The target is a START-like domain-containing protein from Flavobacteriales.

Target sequence: MIVMVKFELEYPVKSSVKVLYDSLIDSSKLTEWFCDEITLYDNGKKMEFFWEGSGQLASIVGKKDKQFIRFQWDDDEDDTYFEMRIQIDEITNDVALLITDFAEEDEVEESKMLWDNQIRDLFITLGA

Starting minibinder, 65 residues: NPMEERYAKVRDMLARGDPAAPAIVRALAERRFGGKSPVALMYAAQGNFVPLLSLITKRYRREQQ

All the structures and binding outcomes described here are computed predictions, and none has been measured.

The first trial makes the replacement R62I in the binder's fourth helix, and by the model the result is far less likely to bind. R62 lies against the target's E104 and forms salt bridges with it and with nearby D106 and E107. Isoleucine has no charge to offer this acidic patch, which may be why the variant cannot be placed reliably on the target. The starting design remains the parent, the best design so far and the basis for the next trial.

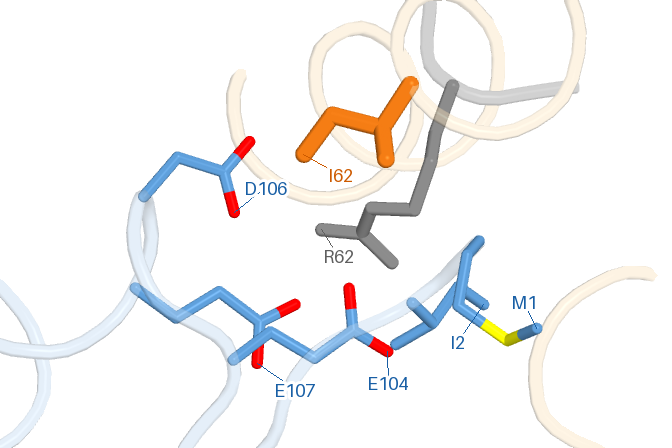
R62I near the target's M1, I2, E104, D106 and E107, with the old side chain in gray, the new one in orange and target residues in blue. Dashes in these pictures mark polar contacts in a single prediction; a bond that most other predictions lack is treated as absent in the text.

Next comes A20R, in the second helix. The model again finds binding much less likely and settles on no dependable arrangement of the two proteins. The binder's A20 has no lasting contact with the target, so the contacts do not explain the loss. The replacement is dropped.

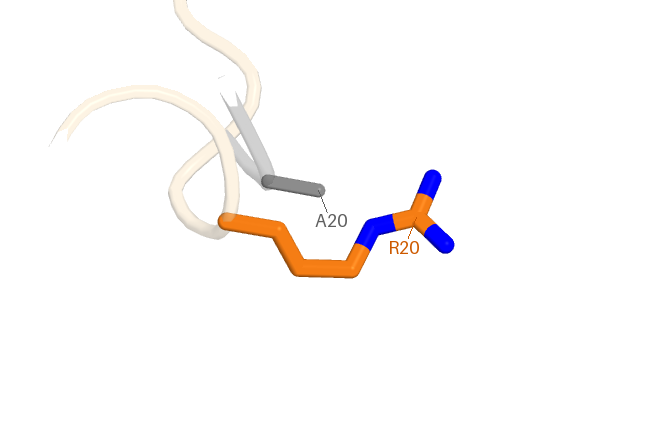
A20R on the binder, with no target residue close enough to be drawn.

Y43L, in the third helix, makes the design more likely to bind in the model. The tyrosine rests against the target's E110 and L114 and hydrogen-bonds to their backbone, while leucine keeps only the nonpolar contact with L114. Around it, binder Q46 gains a hydrogen bond to the L114 backbone and closer contact with target N117, and binder P51 meets target E110, although R62 no longer leans on target E104. A side chain without the tyrosine hydroxyl may let its neighbours settle better. This design becomes the parent.

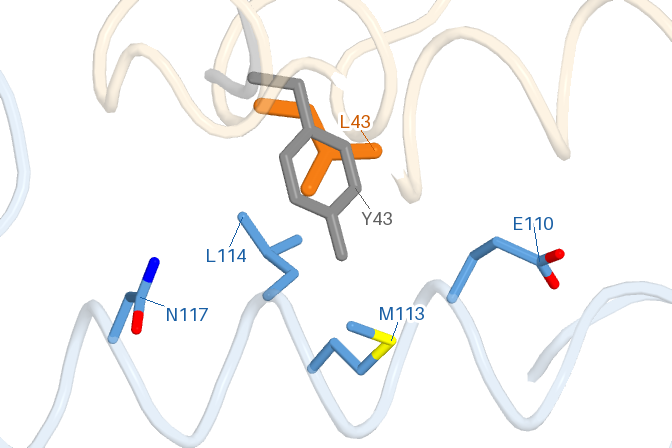
Y43L beside the target's E110, M113, L114 and N117.

With R26Y/Q46H, predicted binding becomes far less likely, and the parent stays. R26, in the binder's second helix, forms a salt bridge with target E52, while Q46 in the third hydrogen-bonds to the target's N117, Q118 and L114 backbone. Tyrosine removes the charge, and histidine holds its polar atoms in a rigid ring. Either could hurt, but the variant yields no trustworthy complex to inspect.

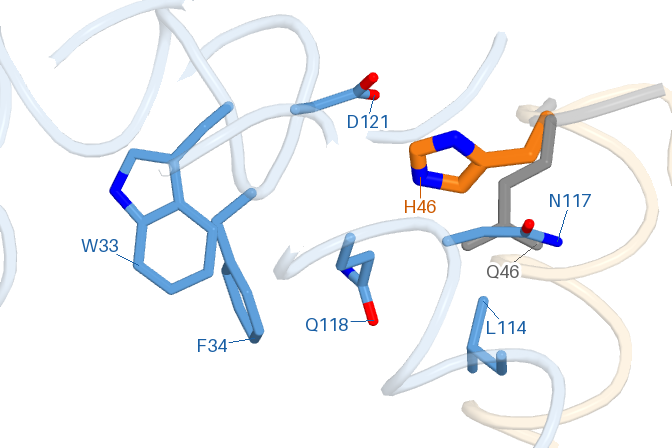
Q46H among the target's W33, F34, L114, N117, Q118 and D121.

The binder's fourth helix then takes S54N, and the model rates the design more likely to bind. Serine and asparagine both touch target E110 and hydrogen-bond to it. The longer amide side chain might meet the glutamate at a better distance, but the unchanged contacts offer no clear explanation. N54 joins L43 in the parent.

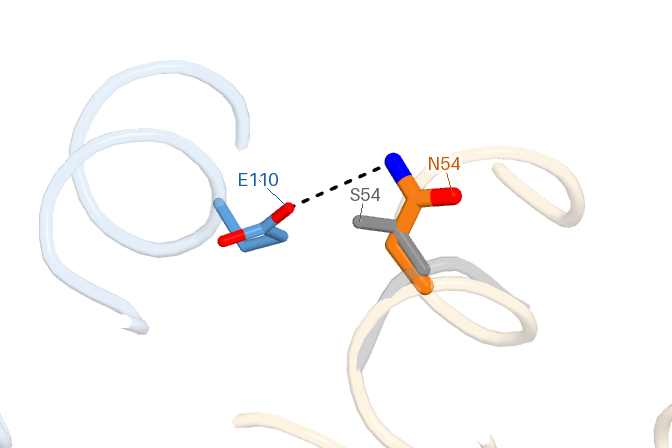
The binder's S54N next to the target's E110.

M42Q, in the third helix, leaves the design much less likely to bind according to the model. Methionine nestles among the target's F34, W51 and L114. Glutamine keeps W51 and L114 and adds a hydrogen bond to target Q118, but loses F34. Elsewhere, binder L41 parts from W51, and the hydrogen bonds from binder Q46 to Q118 and from binder N54 to target E110 disappear. In this parent, a polar group in a greasy site seems to unsettle the surrounding interface, so M42 stays.

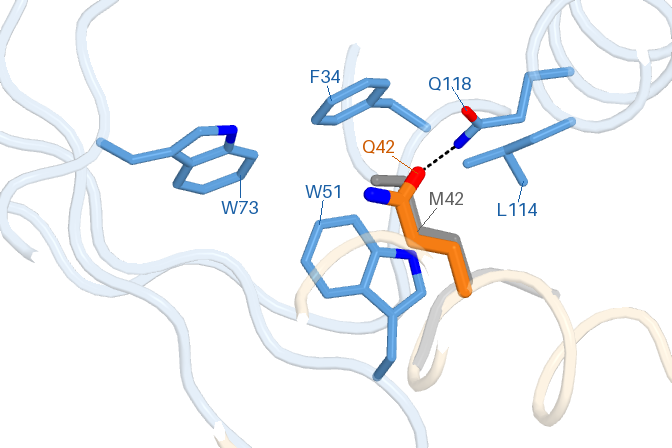
M42Q with the target's F34, W51, W73, L114 and Q118.

The trial S37K/L41E/L55A comes out far less likely to bind, with no convincing modelled complex. In the parent, loop residue S37 only grazes target Q56, but L41 in the third helix lies across the target's W51, S54 and Q56, and L55 in the fourth covers its E107 and E110. Putting a charge beside the tryptophan or shortening L55 could each be costly, though the effects cannot be separated. None of the replacements is kept.

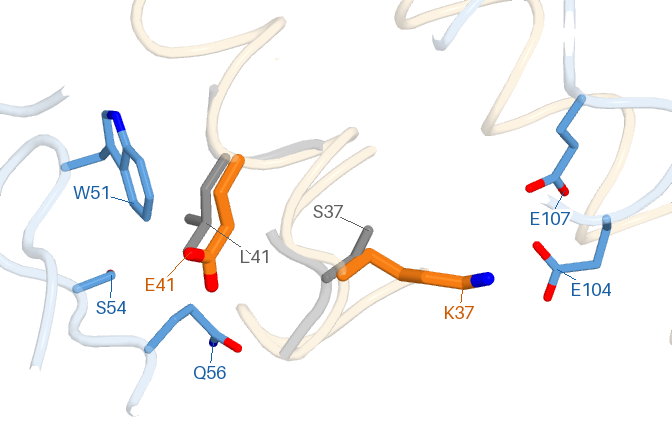
L41E and S37K, with the variant laid onto the parent's pose, near the target's W51, S54, Q56, E104 and E107.

M42Q returns as part of M42Q/K58A, and the model gives this pair a much lower chance of binding. Along with the methionine, it removes a fourth-helix lysine that forms a salt bridge with target E110 and a hydrogen bond to the backbone of target D106. No reliable pose emerges, and the parent stands. Since M42Q alone already does great harm in this parent, the trial says little about K58A.

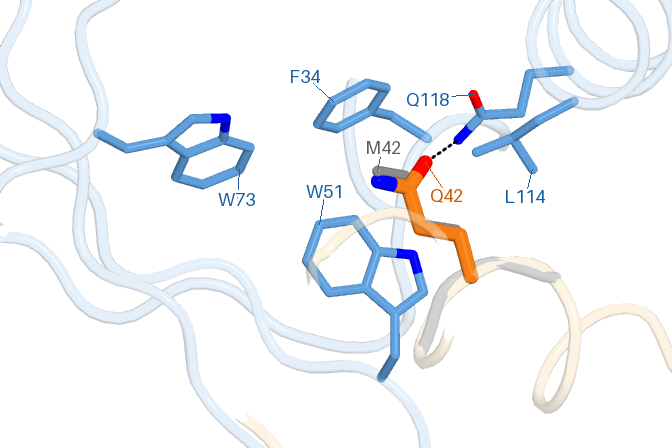
M42Q, from the paired replacement, amid the target's F34, W51, W73, L114 and Q118.

A45H/L55K is also far less likely to bind, by the model. A45, in the binder's third helix, sits against the target's W51 and E52; histidine keeps W51 and hydrogen-bonds to E52. K55 trades leucine's contacts with the target's E107 and E110 for a salt bridge to E107. Other contacts appear, including binder N48 with target M113, but binder M42 leaves target F34, and binder Q46 and N54 lose their hydrogen bonds to Q118 and E110. The new polar bonds apparently do not make up for the altered fit, and the pair is discarded.

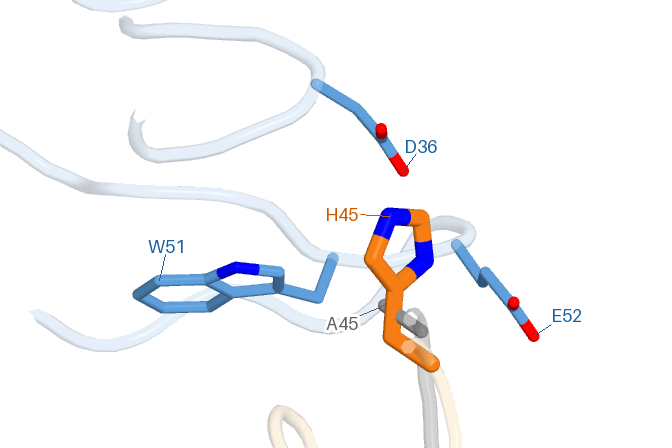
A45H facing the target's D36, W51 and E52.

A27E/L43F raises the modelled likelihood of binding. Position 27, in the second helix, makes no persistent target contact before or after. F43 reaches the target's E110 as well as L114, binder M42 gains contact with target Q118, and binder K58 settles against target D106. In exchange, Q46 loses its bond to the L114 backbone and P51 leaves E110. Phenylalanine plausibly supplies tyrosine's broad surface without a hydroxyl to accommodate, though A27E may contribute too. Both pass into the parent.

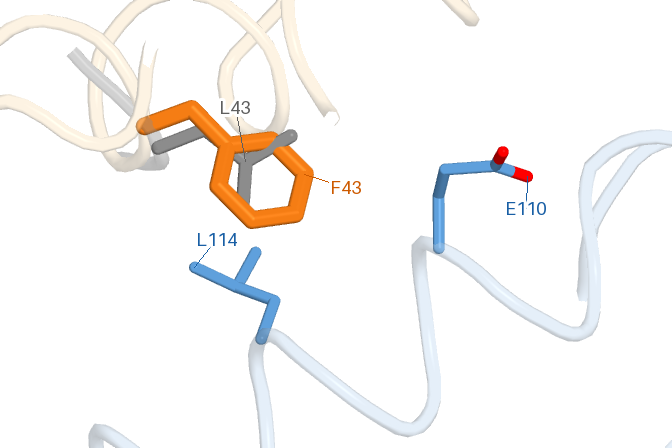
L43F against the target's E110 and L114.

On this new parent, M42Q is tried alone again, and the model finds it about as likely to bind. As before, glutamine gives up target F34, stays against W51 and L114, and hydrogen-bonds to Q118. This time no contacts are lost elsewhere, which suggests that the cost of a replacement depends on how well the rest of the interface holds around it. With nothing gained, the parent keeps methionine.

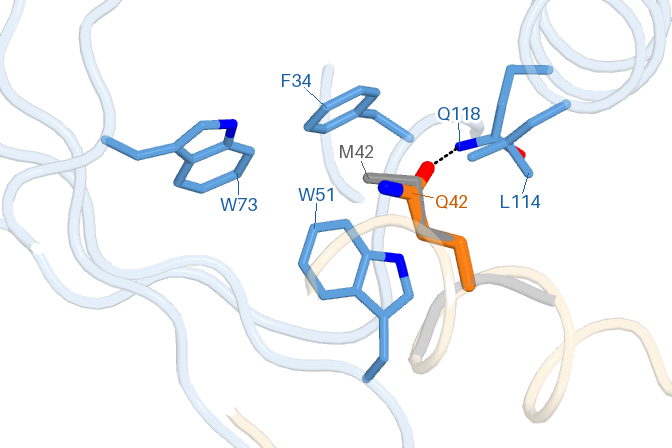
M42Q surrounded by the target's F34, W51, W73, L114 and Q118.

After R26Y/F43Y, the computed chance of binding falls sharply. Y26 merely brushes target E52, where arginine makes a salt bridge. Y43 regains its hydrogen bonds to the backbone of the target's E110 and L114, but binder P51 loses touch with target M113, and binder N54 loses its hydrogen bond to E110. Both the missing charge and the restored hydroxyl are plausible causes, and neither replacement is carried forward.

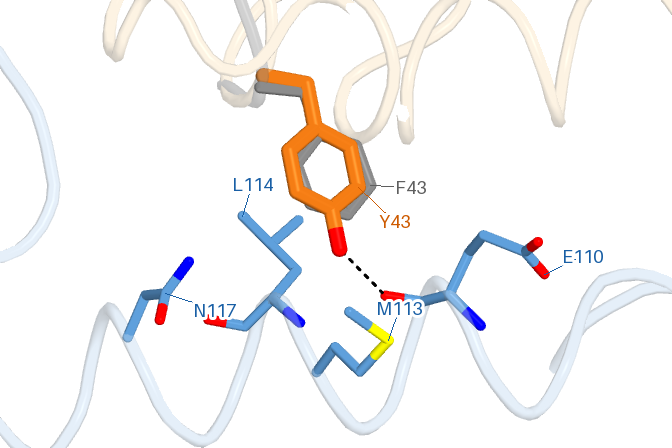
F43Y alongside the target's E110, M113, L114 and N117.

K9E/A20R/K58A changes the first, second and fourth helices, and the model judges the result more likely to bind. Positions 9 and 20 have no stable contact with the target in either form. A58 gives up the lysine's salt bridge to target E110 and its hydrogen bond to the target's D106 backbone, and only skims D106 and E107. These contacts do not account for the gain. A20R and K58A each appeared in an earlier loss, so their effects may depend on the surrounding sequence. All three replacements enter the parent.

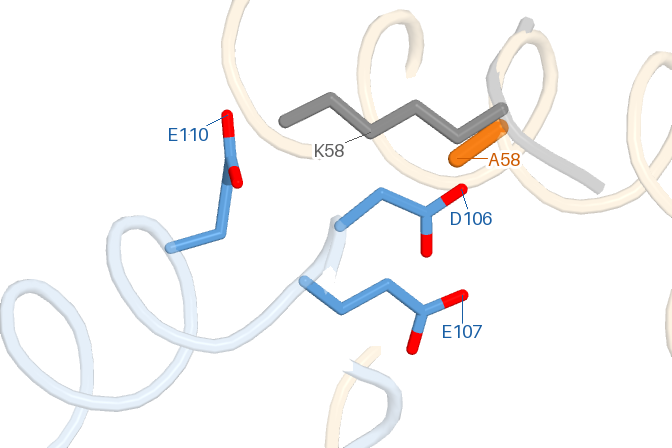
K58A near the target's D106, E107 and E110.

L55D/R62G, both in the fourth helix, makes binding far less likely in the model, which finds no secure placement for the variant. L55 rests on the target's E107 and E110, where an aspartate would probably be repelled. Glycine removes R62's salt bridges to the target's D106 and E107 and its contact with E104, and also tends to loosen helices. The parent is unchanged.

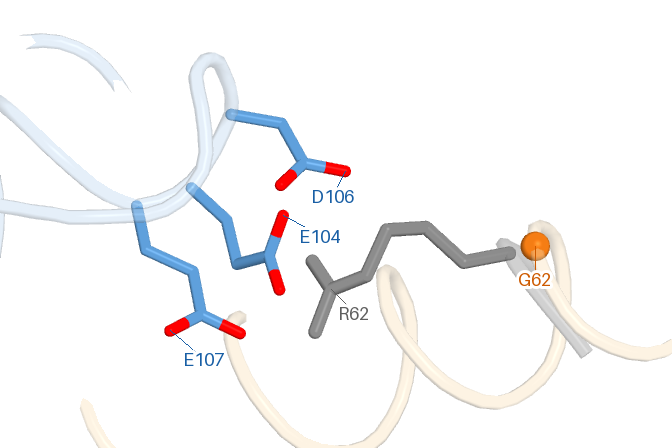
R62G, with the variant laid onto the parent's pose, beside the target's E104, D106 and E107.

The next trial is A45V, and its predicted likelihood of binding is much lower. Valine touches the same target residues as alanine, W51 and E52, so the contacts alone give no reason. Space may be tight here, which would also fit the earlier result with histidine, and valine's branched side chain is less suited to a helix. A45 is retained.

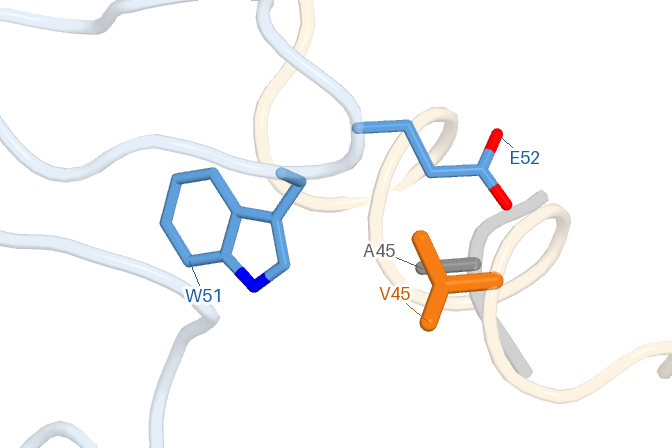
A45V next to the target's W51 and E52.

P38S/L41H/M42Y, all in the third helix, gives a design that the model considers far less likely to bind and cannot position with confidence. In the parent, P38 sits against the target's Q56 and W73, L41 against its W51, S54 and Q56, and M42 against its W51, L114 and Q118. The replacements reshape this nonpolar face and add polar groups, which probably suits the tryptophans poorly. No single one can be blamed, and all are set aside.

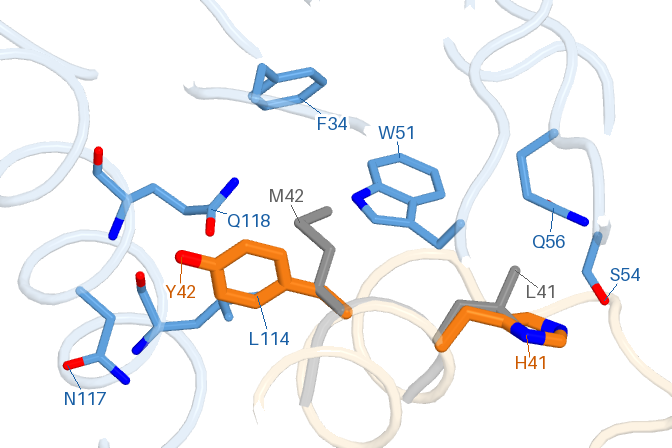
M42Y and L41H, with the variant laid onto the parent's pose, among the target's F34, W51, S54, Q56, L114, N117 and Q118.

For V39N/F43Y/R59Q, the model puts binding as much less likely than for the parent. N39, in the third helix, keeps valine's contact with target L114 and adds a hydrogen bond to target S111. Y43 again bonds to the backbone of the target's E110 and L114 but lacks phenylalanine's contact with M113. Position 59, in the fourth helix, has no regular partner on the target either way. The result fits a preference for nonpolar side chains around L114, though it isolates no replacement, and none is kept.

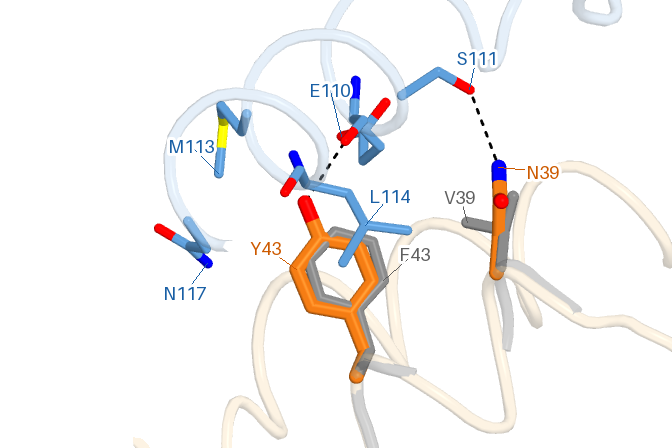
F43Y and V39N with the target's E110, S111, M113, L114 and N117.

The best design overall is therefore the parent produced by K9E/A20R/K58A. It differs from the start by K9E/A20R/A27E/Y43F/S54N/K58A, has a confidently predicted interface, and by the model is far more likely to bind than the starting design.

Final sequence: NPMEERYAEVRDMLARGDPRAPAIVRELAERRFGGKSPVALMFAAQGNFVPLLNLITARYRREQQ

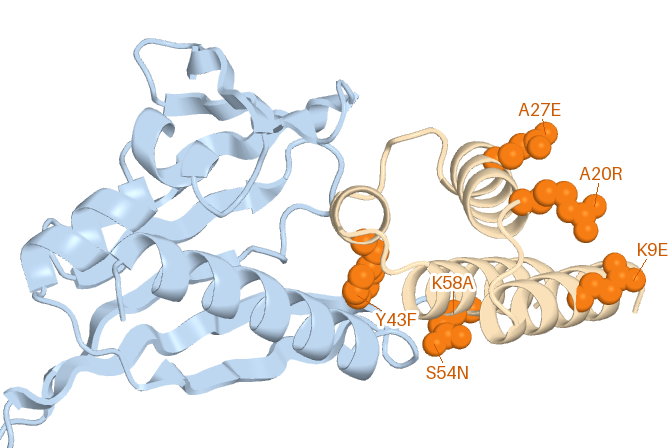
The whole final complex, with the target in pale blue, the binder in pale orange and the side chains that differ from the start as orange spheres.

For this target, the predictions favor a binder whose third helix lays a mostly nonpolar face, made of P38, V39, L41, M42 and F43, over the target's W51, W73, M113 and L114. At position 43, leucine does better than tyrosine, and phenylalanine, introduced together with A27E, does better still. Methionine is the safer choice at 42, since glutamine is tolerated in only one of the parents tested. Position 45 appears to need something as small as alanine.

Around that face, the favored designs match the target's polar groups. Binder R26 pairs with target E52, and binder R62 with the acidic patch of E104, D106 and E107. Amides supply hydrogen bonds, from binder Q46 to the target's N117 and Q118 and from binder N54 to its E110, while binder L55 covers E107 and E110. The lysine at 58 is dispensable, at least in the final sequence.

The predictions argue against removing the arginine at 62 or enlarging position 45. Less directly, because those replacements come in combinations, they also argue against removing R26 or putting polar side chains at 39, 41 and 55. An extra hydrogen bond or salt bridge is not enough to recommend a replacement here, since several variants gain one and are still far less likely to bind by the model.